Mutating a Nanobody Against a Sulfurtransferase

The target is a sulfurtransferase from Verrucomicrobiae: MKKIIALIAVIFAVNVQAGEYPDISIADLEKAIKSGKVAIIDVNGKNSYTKRGHIPGAVSFSNKDALAKQLSKVGKDTLVVAYCGSSRCSAYKRGASAAEALGYKNVKHLSAGIAGWIKAGKKVAKK

The starting nanobody, numbered sequentially along its chain, is: QVQLQESGGGLVQPGGSLRLSCAASGTEMYSRNWGWYRQAPGKERELVASITEDQLRLYAESVEGRFTISRDNVKNTLYLQMNSLKPEDTAMYYCRDIWSDSWGQGTQVTVSS

Computed backbone of the complex, before any changes:
Amino acid sequence: MKKIIALIAVIFAVNVQAGEYPDISIADLEKAIKSGKVAIIDVNGKNSYTKRGHIPGAVSFSNKDALAKQLSKVGKDTLVVAYCGSSRCSAYKRGASAAEALGYKNVKHLSAGIAGWIKAGKKVAKK
Amino acid sequence: QVQLQESGGGLVQPGGSLRLSCAASGTEMYSRNWGWYRQAPGKERELVASITEDQLRLYAESVEGRFTISRDNVKNTLYLQMNSLKPEDTAMYYCRDIWSDSWGQGTQVTVSS
Repeated sequence: MKKIIALIAVIFAVNVQAGEYPDISIADLEKAIKSGKVAIIDVNGKNSYTKRGHIPGAVSFSNKDALAKQLSKVGKDTLVVAYCGSSRCSAYKRGASAAEALGYKNVKHLSAGIAGWIKAGKKVAKK
Repeated sequence: QVQLQESGGGLVQPGGSLRLSCAASGTEMYSRNWGWYRQAPGKERELVASITEDQLRLYAESVEGRFTISRDNVKNTLYLQMNSLKPEDTAMYYCRDIWSDSWGQGTQVTVSS
């Protein structure tokens, strides 16, 4: 934690947390979805993905072929967002670390999860 | 706590082979995503090879076709088979559990004639 000079490096990054994947807000994720420049990984299991629903465009971590295919369609600097149920869930790390292992450099988590997404009144997909 | 111990480095002539090992404890090999990284003097640490829990593999372009990452879930050990070694492969090599961001201490690989 540095003085004013360290503040000048408040660059563009959303909120950077030591030892974690940076968080993204629901609003910023919606913007990324509209721009089409994001890959989204749902780490909630197949039943949640189909019954509770998922963020539009998200691929289930349980569908490994679909996930690999989605990631291969985007460049390594493209935003990848992983999420699970809520802010108390850490399962997203399986998806986030898999993306990092595959060379994706801009990996974030949606800490709100699918529960926060739904609570905010956002649409879900179920297919 | 995750503990990682690399071994298998050494001095080798160009064109030679080495097999690096990373013995893991405090974690299970099959349930994590793993990487081998290297750092040459004066350079940043770079990813060399990775393997996901679902056994998808990625290689740096500079090592594609020459290096092979693998794991042995019974021995809880990650491997890097390095063939056709070149002087530019000289570096300290580290294994990493990407999920927990845990690193080993490194093993030196030196390729010189």

All structures and binding changes here are computed predictions, not laboratory measurements.

The first trial changes binder Leu56 to Tyr and Trp99 to Glu, and our model suggests that recognition of the target is essentially unaffected. In CDR2, Tyr56 rests against target Leu102 as the leucine does. In CDR3, Trp99 lies against target Lys93, while Glu99, in a shifted pose, also reaches Arg94 and Ser97. The wider contact brings no net gain, so the starting design remains the running best.

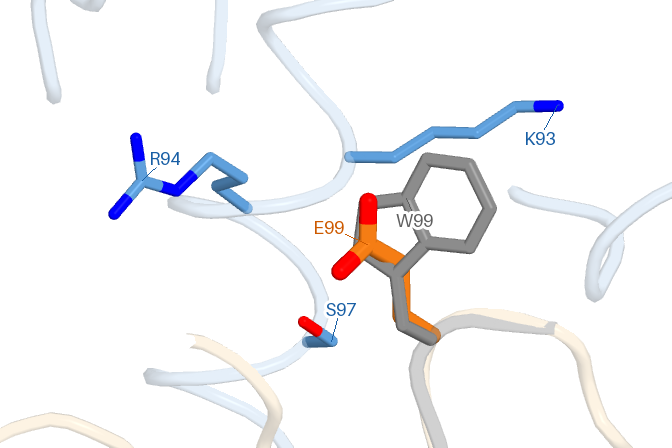
Binder Trp99 to Glu is shown near target Lys93, Arg94 and Ser97, with the old side chain gray, the new one orange and target residues blue. Each close-up shows one of several predicted models, with close polar atoms joined by dashes; some don't hold up in repeat predictions, and the text doesn't count them.

Following Leu58 to Ile and Ile98 to Leu, predicted affinity decreases relative to the running best. Binder Leu58 ordinarily meets target Leu102, and binder Ile98 sits on Ser97, Glu100 and Ala101 of the same target helix. The variant cannot be placed reliably. Both mutations preserve size and hydrophobicity, so branching probably matters at one or both positions.

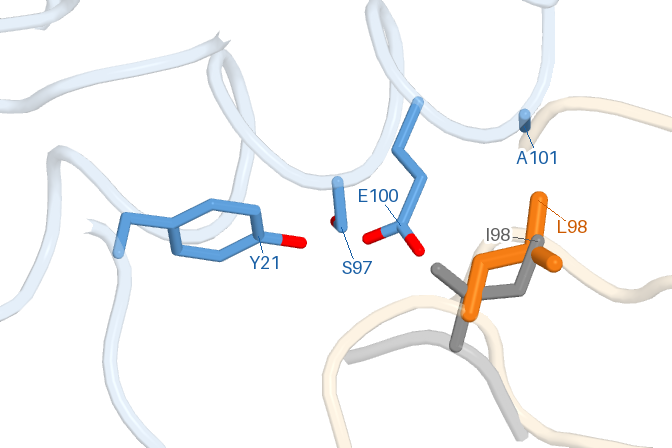
Binder Ile98 to Leu is overlaid on the earlier pose beside target Ser97, Glu100 and Ala101.

For Asp54 to Trp with Leu58 to Met, both in CDR2, our model estimates a large boost in binding. Binder Asp54 forms a salt bridge with target Lys64, whereas Trp54 packs against target Phe61, Lys64 and Ala98. Met58 keeps the contact with target Leu102. Burying nonpolar surface may be worth more than the ion pair, though the flexible methionine could also contribute. Both mutations enter the running best.

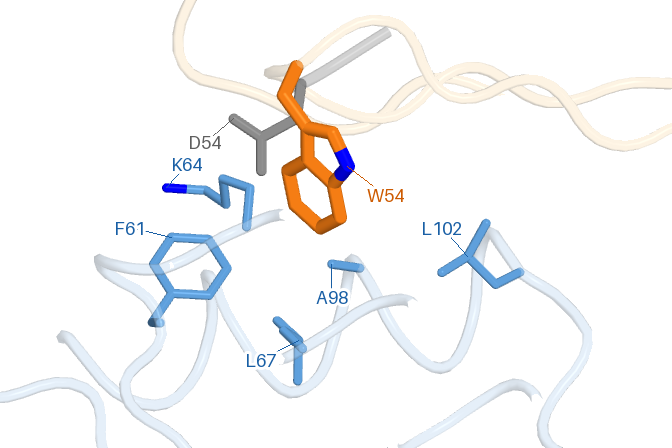
Binder Asp54 to Trp is shown among target Phe61, Lys64 and Ala98.

Next come Ser50 to Val and Met58 to Val, which our model suggests greatly hinder recognition. Binder Ser50 hydrogen bonds to the backbone of target Ala101, and Met58 leans on target Leu102. No dependable pose emerges for the variant. Valine has neither serine's hydroxyl nor methionine's reach, and either loss could be responsible.

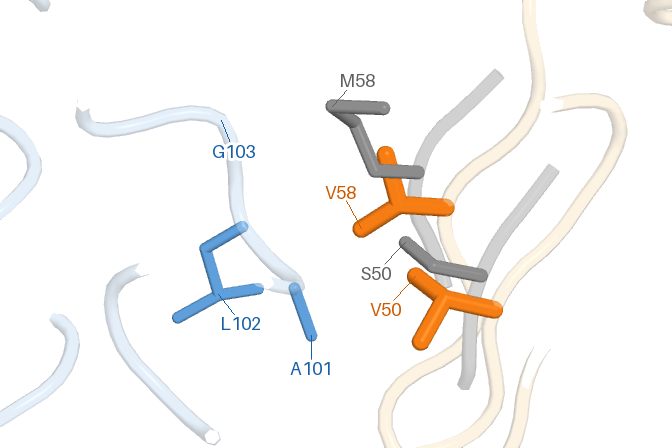
Binder Ser50 to Val and Met58 to Val appear beside target Ala101, Leu102 and Gly103.

After Asn33 to Thr and Trp99 to Asp, predicted affinity falls sharply. In the running best, Asn33 of CDR1 hydrogen bonds to target Ser97 and the backbone of Arg94, while Trp99 covers target Lys93 and Arg94. The variant's placement is uncertain. Threonine may be too short to replace the amide, but this trial cannot separate the two mutations.

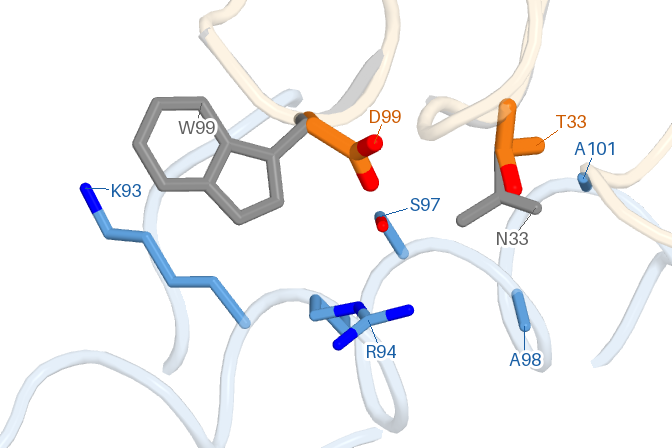
Binder Asn33 to Thr and Trp99 to Asp are overlaid on the earlier pose near target Lys93, Arg94 and Ser97.

Pairing Trp54 to Asn with Trp99 to Asp leaves estimated binding about unchanged. Binder Asn54 gives up target Ala98 but still touches Phe61 and Lys64, adding a hydrogen bond to the Phe61 backbone. Asp99 trades the tryptophan's packing for a hydrogen bond to target Ser97. These bonds may offset the lost packing, and the tolerance of Asp99 points to Thr33 as the likelier problem in the previous trial. The running best stands.

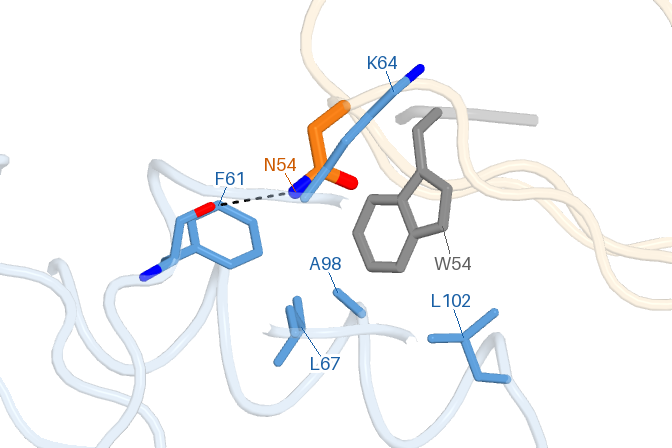
Binder Trp54 to Asn is shown with target Phe61, Lys64 and Ala98.

Our model suggests that Ile98 to Ser with Asp101 to Val strongly hinders recognition. Binder Ile98 normally covers part of the target helix, and binder Asp101 touches Ala18 and Gly19 in a target loop. Without a trustworthy pose, we can only infer that the site misses the hydrophobic bulk of the first, the polarity of the second, or both.

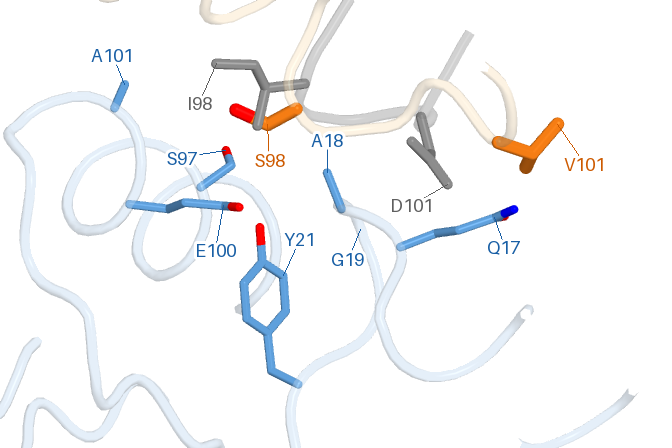
Binder Ile98 to Ser and Asp101 to Val appear with target Ala18, Gly19, Ser97, Glu100 and Ala101.

Following Thr52 to Leu and Leu56 to Arg, computed affinity decreases. Both original CDR2 residues contact target Leu102. Leu52 extends to target Ala98 and Ala101 as well, but Arg56 only grazes target Ala68 and Leu102. A charge may be poorly suited to this nonpolar patch, or the larger leucine may crowd it.

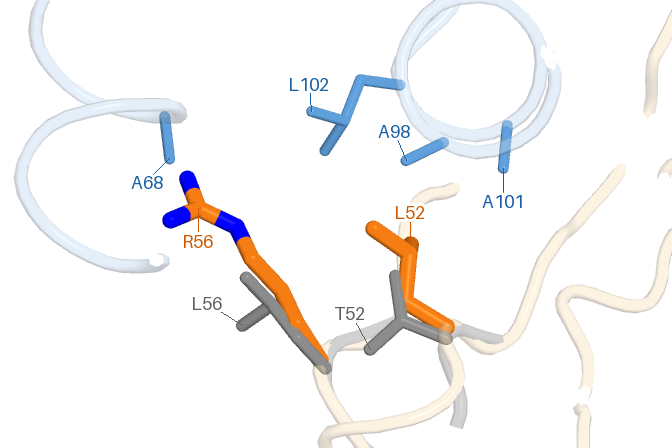
Binder Thr52 to Leu and Leu56 to Arg are shown near target Ala68, Ala98, Ala101 and Leu102.

Our model estimates that Leu56 to Tyr with Trp99 to Val makes little difference to binding. Binder Tyr56 leaves target Leu102 for Ala68 and a hydrogen bond to Asp65. Val99 merely brushes target Lys93, Arg94 and Ser97, which suggests that the tryptophan's packing is dispensable. Neither mutation is kept.

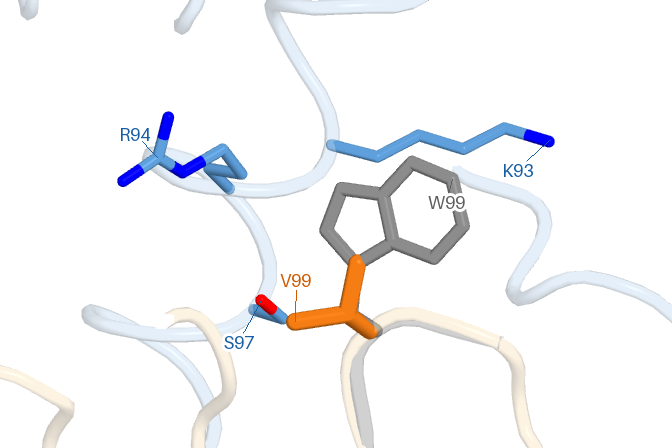
Binder Trp99 to Val is shown beside target Lys93, Arg94 and Ser97.

With Glu53 to Ala and Ile98 to Phe, the model suggests poorer recognition. Binder Glu53 rests on target Phe61 and forms a salt bridge with Arg94, whereas Ala53 makes no lasting contact. Phe98 retains target Glu100 and Ala101 but loses Ser97. The missing charge pair and an ill-fitting ring are both plausible causes.

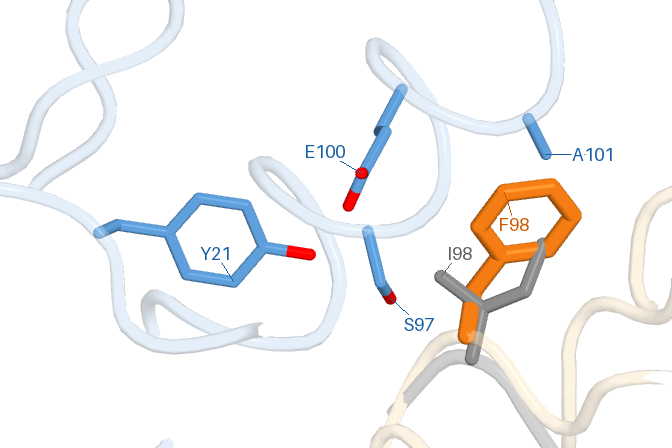
Binder Ile98 to Phe appears with target Tyr21, Ser97, Glu100 and Ala101.

After Trp99 to Asp and Asp101 to Asn, predicted affinity increases. Binder Asp99 exchanges packing on target Lys93 and Arg94 for a hydrogen bond to Ser97, and binder Asn101 stays against target Ala18 and Gly19. As the pose shifts, Glu53 adds a salt bridge to target Lys64, Trp54 swaps target Phe61 for Leu102, and Asn33 moves onto target Ala101. Relocating the negative charge within CDR3 may suit the basic residues nearby. Both mutations join the running best.

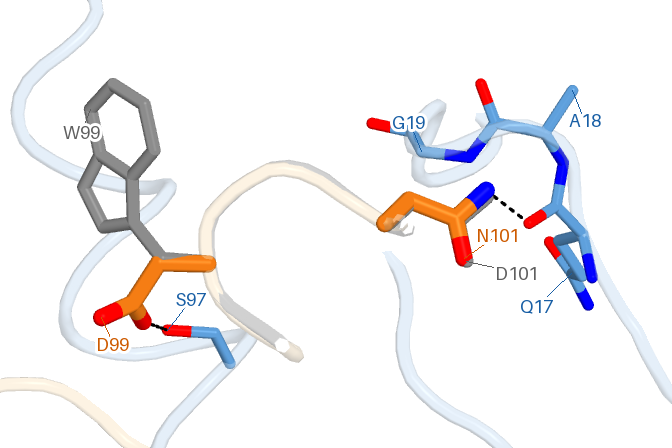
Binder Trp99 to Asp and Asp101 to Asn are shown with target Ala18, Gly19 and Ser97.

Our model estimates that Thr52 to Leu with Ile98 to Leu greatly diminishes binding. Binder Leu52 touches target Ala101 in addition to Leu102, and Leu98 keeps the isoleucine's partners. However, the binder moves, parting Asn33 from target Ala101 and Trp54 from target Leu102. The new shapes may disturb packing elsewhere in the interface.

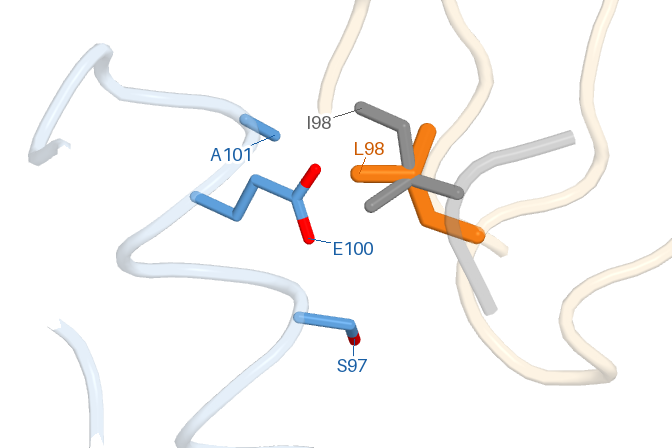
Binder Ile98 to Leu is shown against target Ser97, Glu100 and Ala101.

Combining Met58 to His with Ile98 to Leu severely hinders modelled recognition. Binder His58 still meets target Leu102, now bonding to its backbone and touching Gly103, while Leu98 loses target Ser97. The added hydrogen bond may not repay the burial of a polar ring, or the leucine may account for the loss.

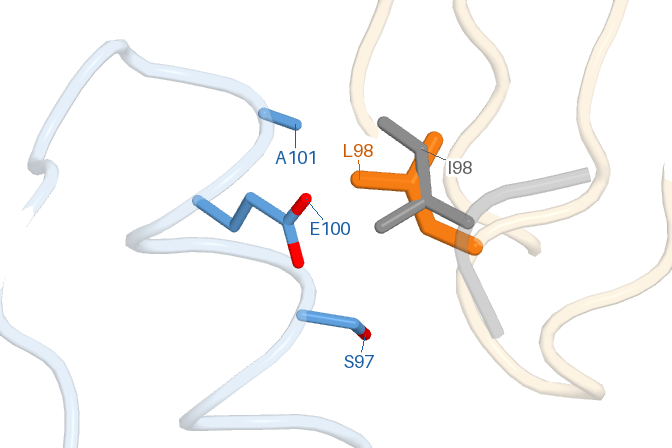
Binder Ile98 to Leu appears beside target Ser97, Glu100 and Ala101.

Following Leu56 to Thr and Ile98 to Leu, expected affinity drops steeply. Binder position 56 only skims the target before and after, and Leu98 meets the same residues as Ile98, so local contacts explain little. The pose shifts, taking Trp54 from target Leu102 back to Phe61. Every variant carrying Leu98 has fared worse, which implicates it, although it is never tested alone.

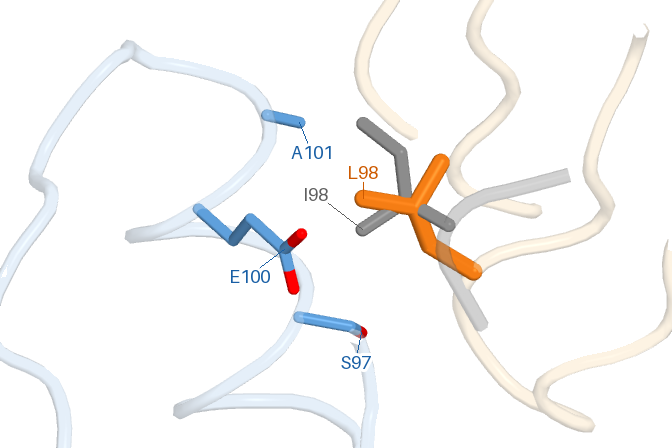
Target Ser97, Glu100 and Ala101 are drawn around binder Ile98 to Leu.

For Asn33 to Phe with Ser102 to Tyr, our model estimates much weaker binding. Binder Asn33 touches only target Ala101, while Phe33 also spreads over Arg94, Ser97 and Ala98. Binder position 102 has no persistent contact in either form. The ring may force a less favorable orientation, since the binder shifts and Trp54 loses target Leu102.

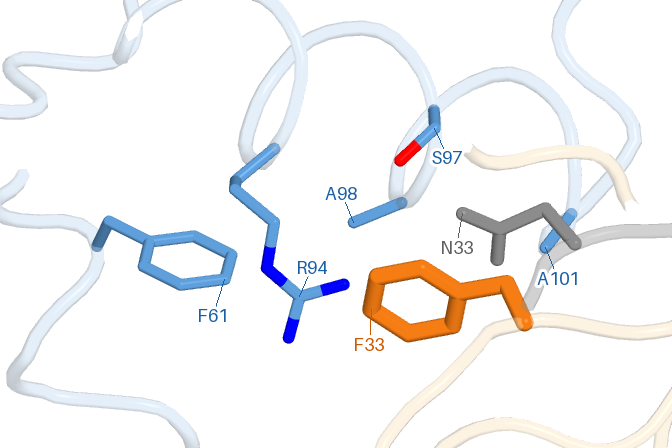
Binder Asn33 to Phe is shown with target Arg94, Ser97, Ala98 and Ala101.

Our model suggests that Glu53 to Ser with Trp54 to Phe hinders recognition. Binder Ser53 forfeits the salt bridges to target Lys64 and Arg94 and hardly reaches the surface. Phe54 keeps target Lys64, Ala98 and Leu102 and adds Leu67, so the lost charge is the likelier cause.

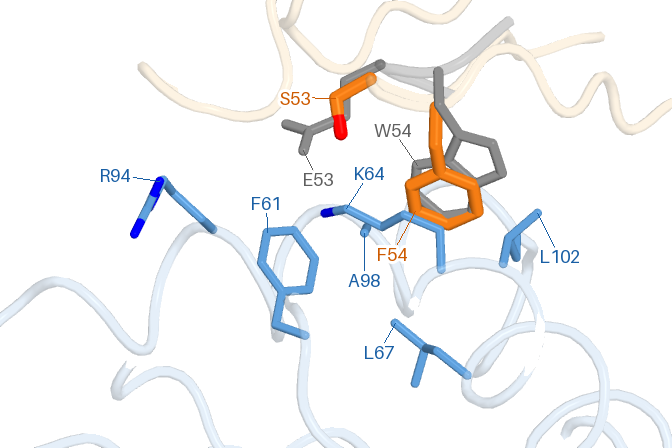
Binder Glu53 to Ser and Trp54 to Phe appear among target Lys64, Leu67, Arg94, Ala98 and Leu102.

The best design overall carries Asp54 to Trp, Leu58 to Met, Trp99 to Asp and Asp101 to Asn. It is predicted to bind far better than the starting nanobody, with moderate confidence in the modelled interface. Its sequence is: QVQLQESGGGLVQPGGSLRLSCAASGTEMYSRNWGWYRQAPGKERELVASITEWQLRMYAESVEGRFTISRDNVKNTLYLQMNSLKPEDTAMYYCRDIDSNSWGQGTQVTVSS

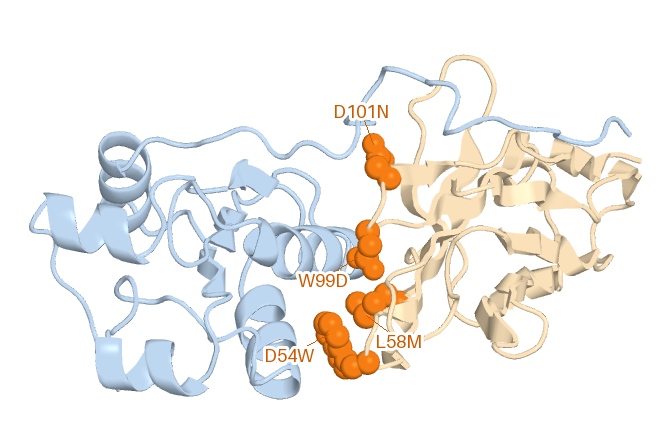
The final complex shows the target in pale blue and the binder in pale orange, with mutated side chains as orange spheres.

The predictions favor a binder that covers the nonpolar helix face formed by target Ala98, Ala101 and Leu102 and pairs with the charges around it. On the binder, packing comes from a large aromatic at 54, a flexible methionine at 58 and a beta-branched isoleucine at 98, with compact Asn33 and Thr52 alongside. Binder Ser50 offers a hydroxyl to the target backbone, Glu53 pairs with target Lys64 and Arg94, and Arg96, never varied, pairs with target Glu100. Small polar residues at binder positions 99 and 101 suit target Ser97 and the Ala18 loop, while position 56 tolerates tyrosine.

Because the mutations come in pairs, the cautions are inferences. The predictions disfavor replacing binder Ile98, Asn33 or Ser50, removing the acid at 53, enlarging Thr52, or placing a beta-branched or polar residue at 58, even where the change adds contacts.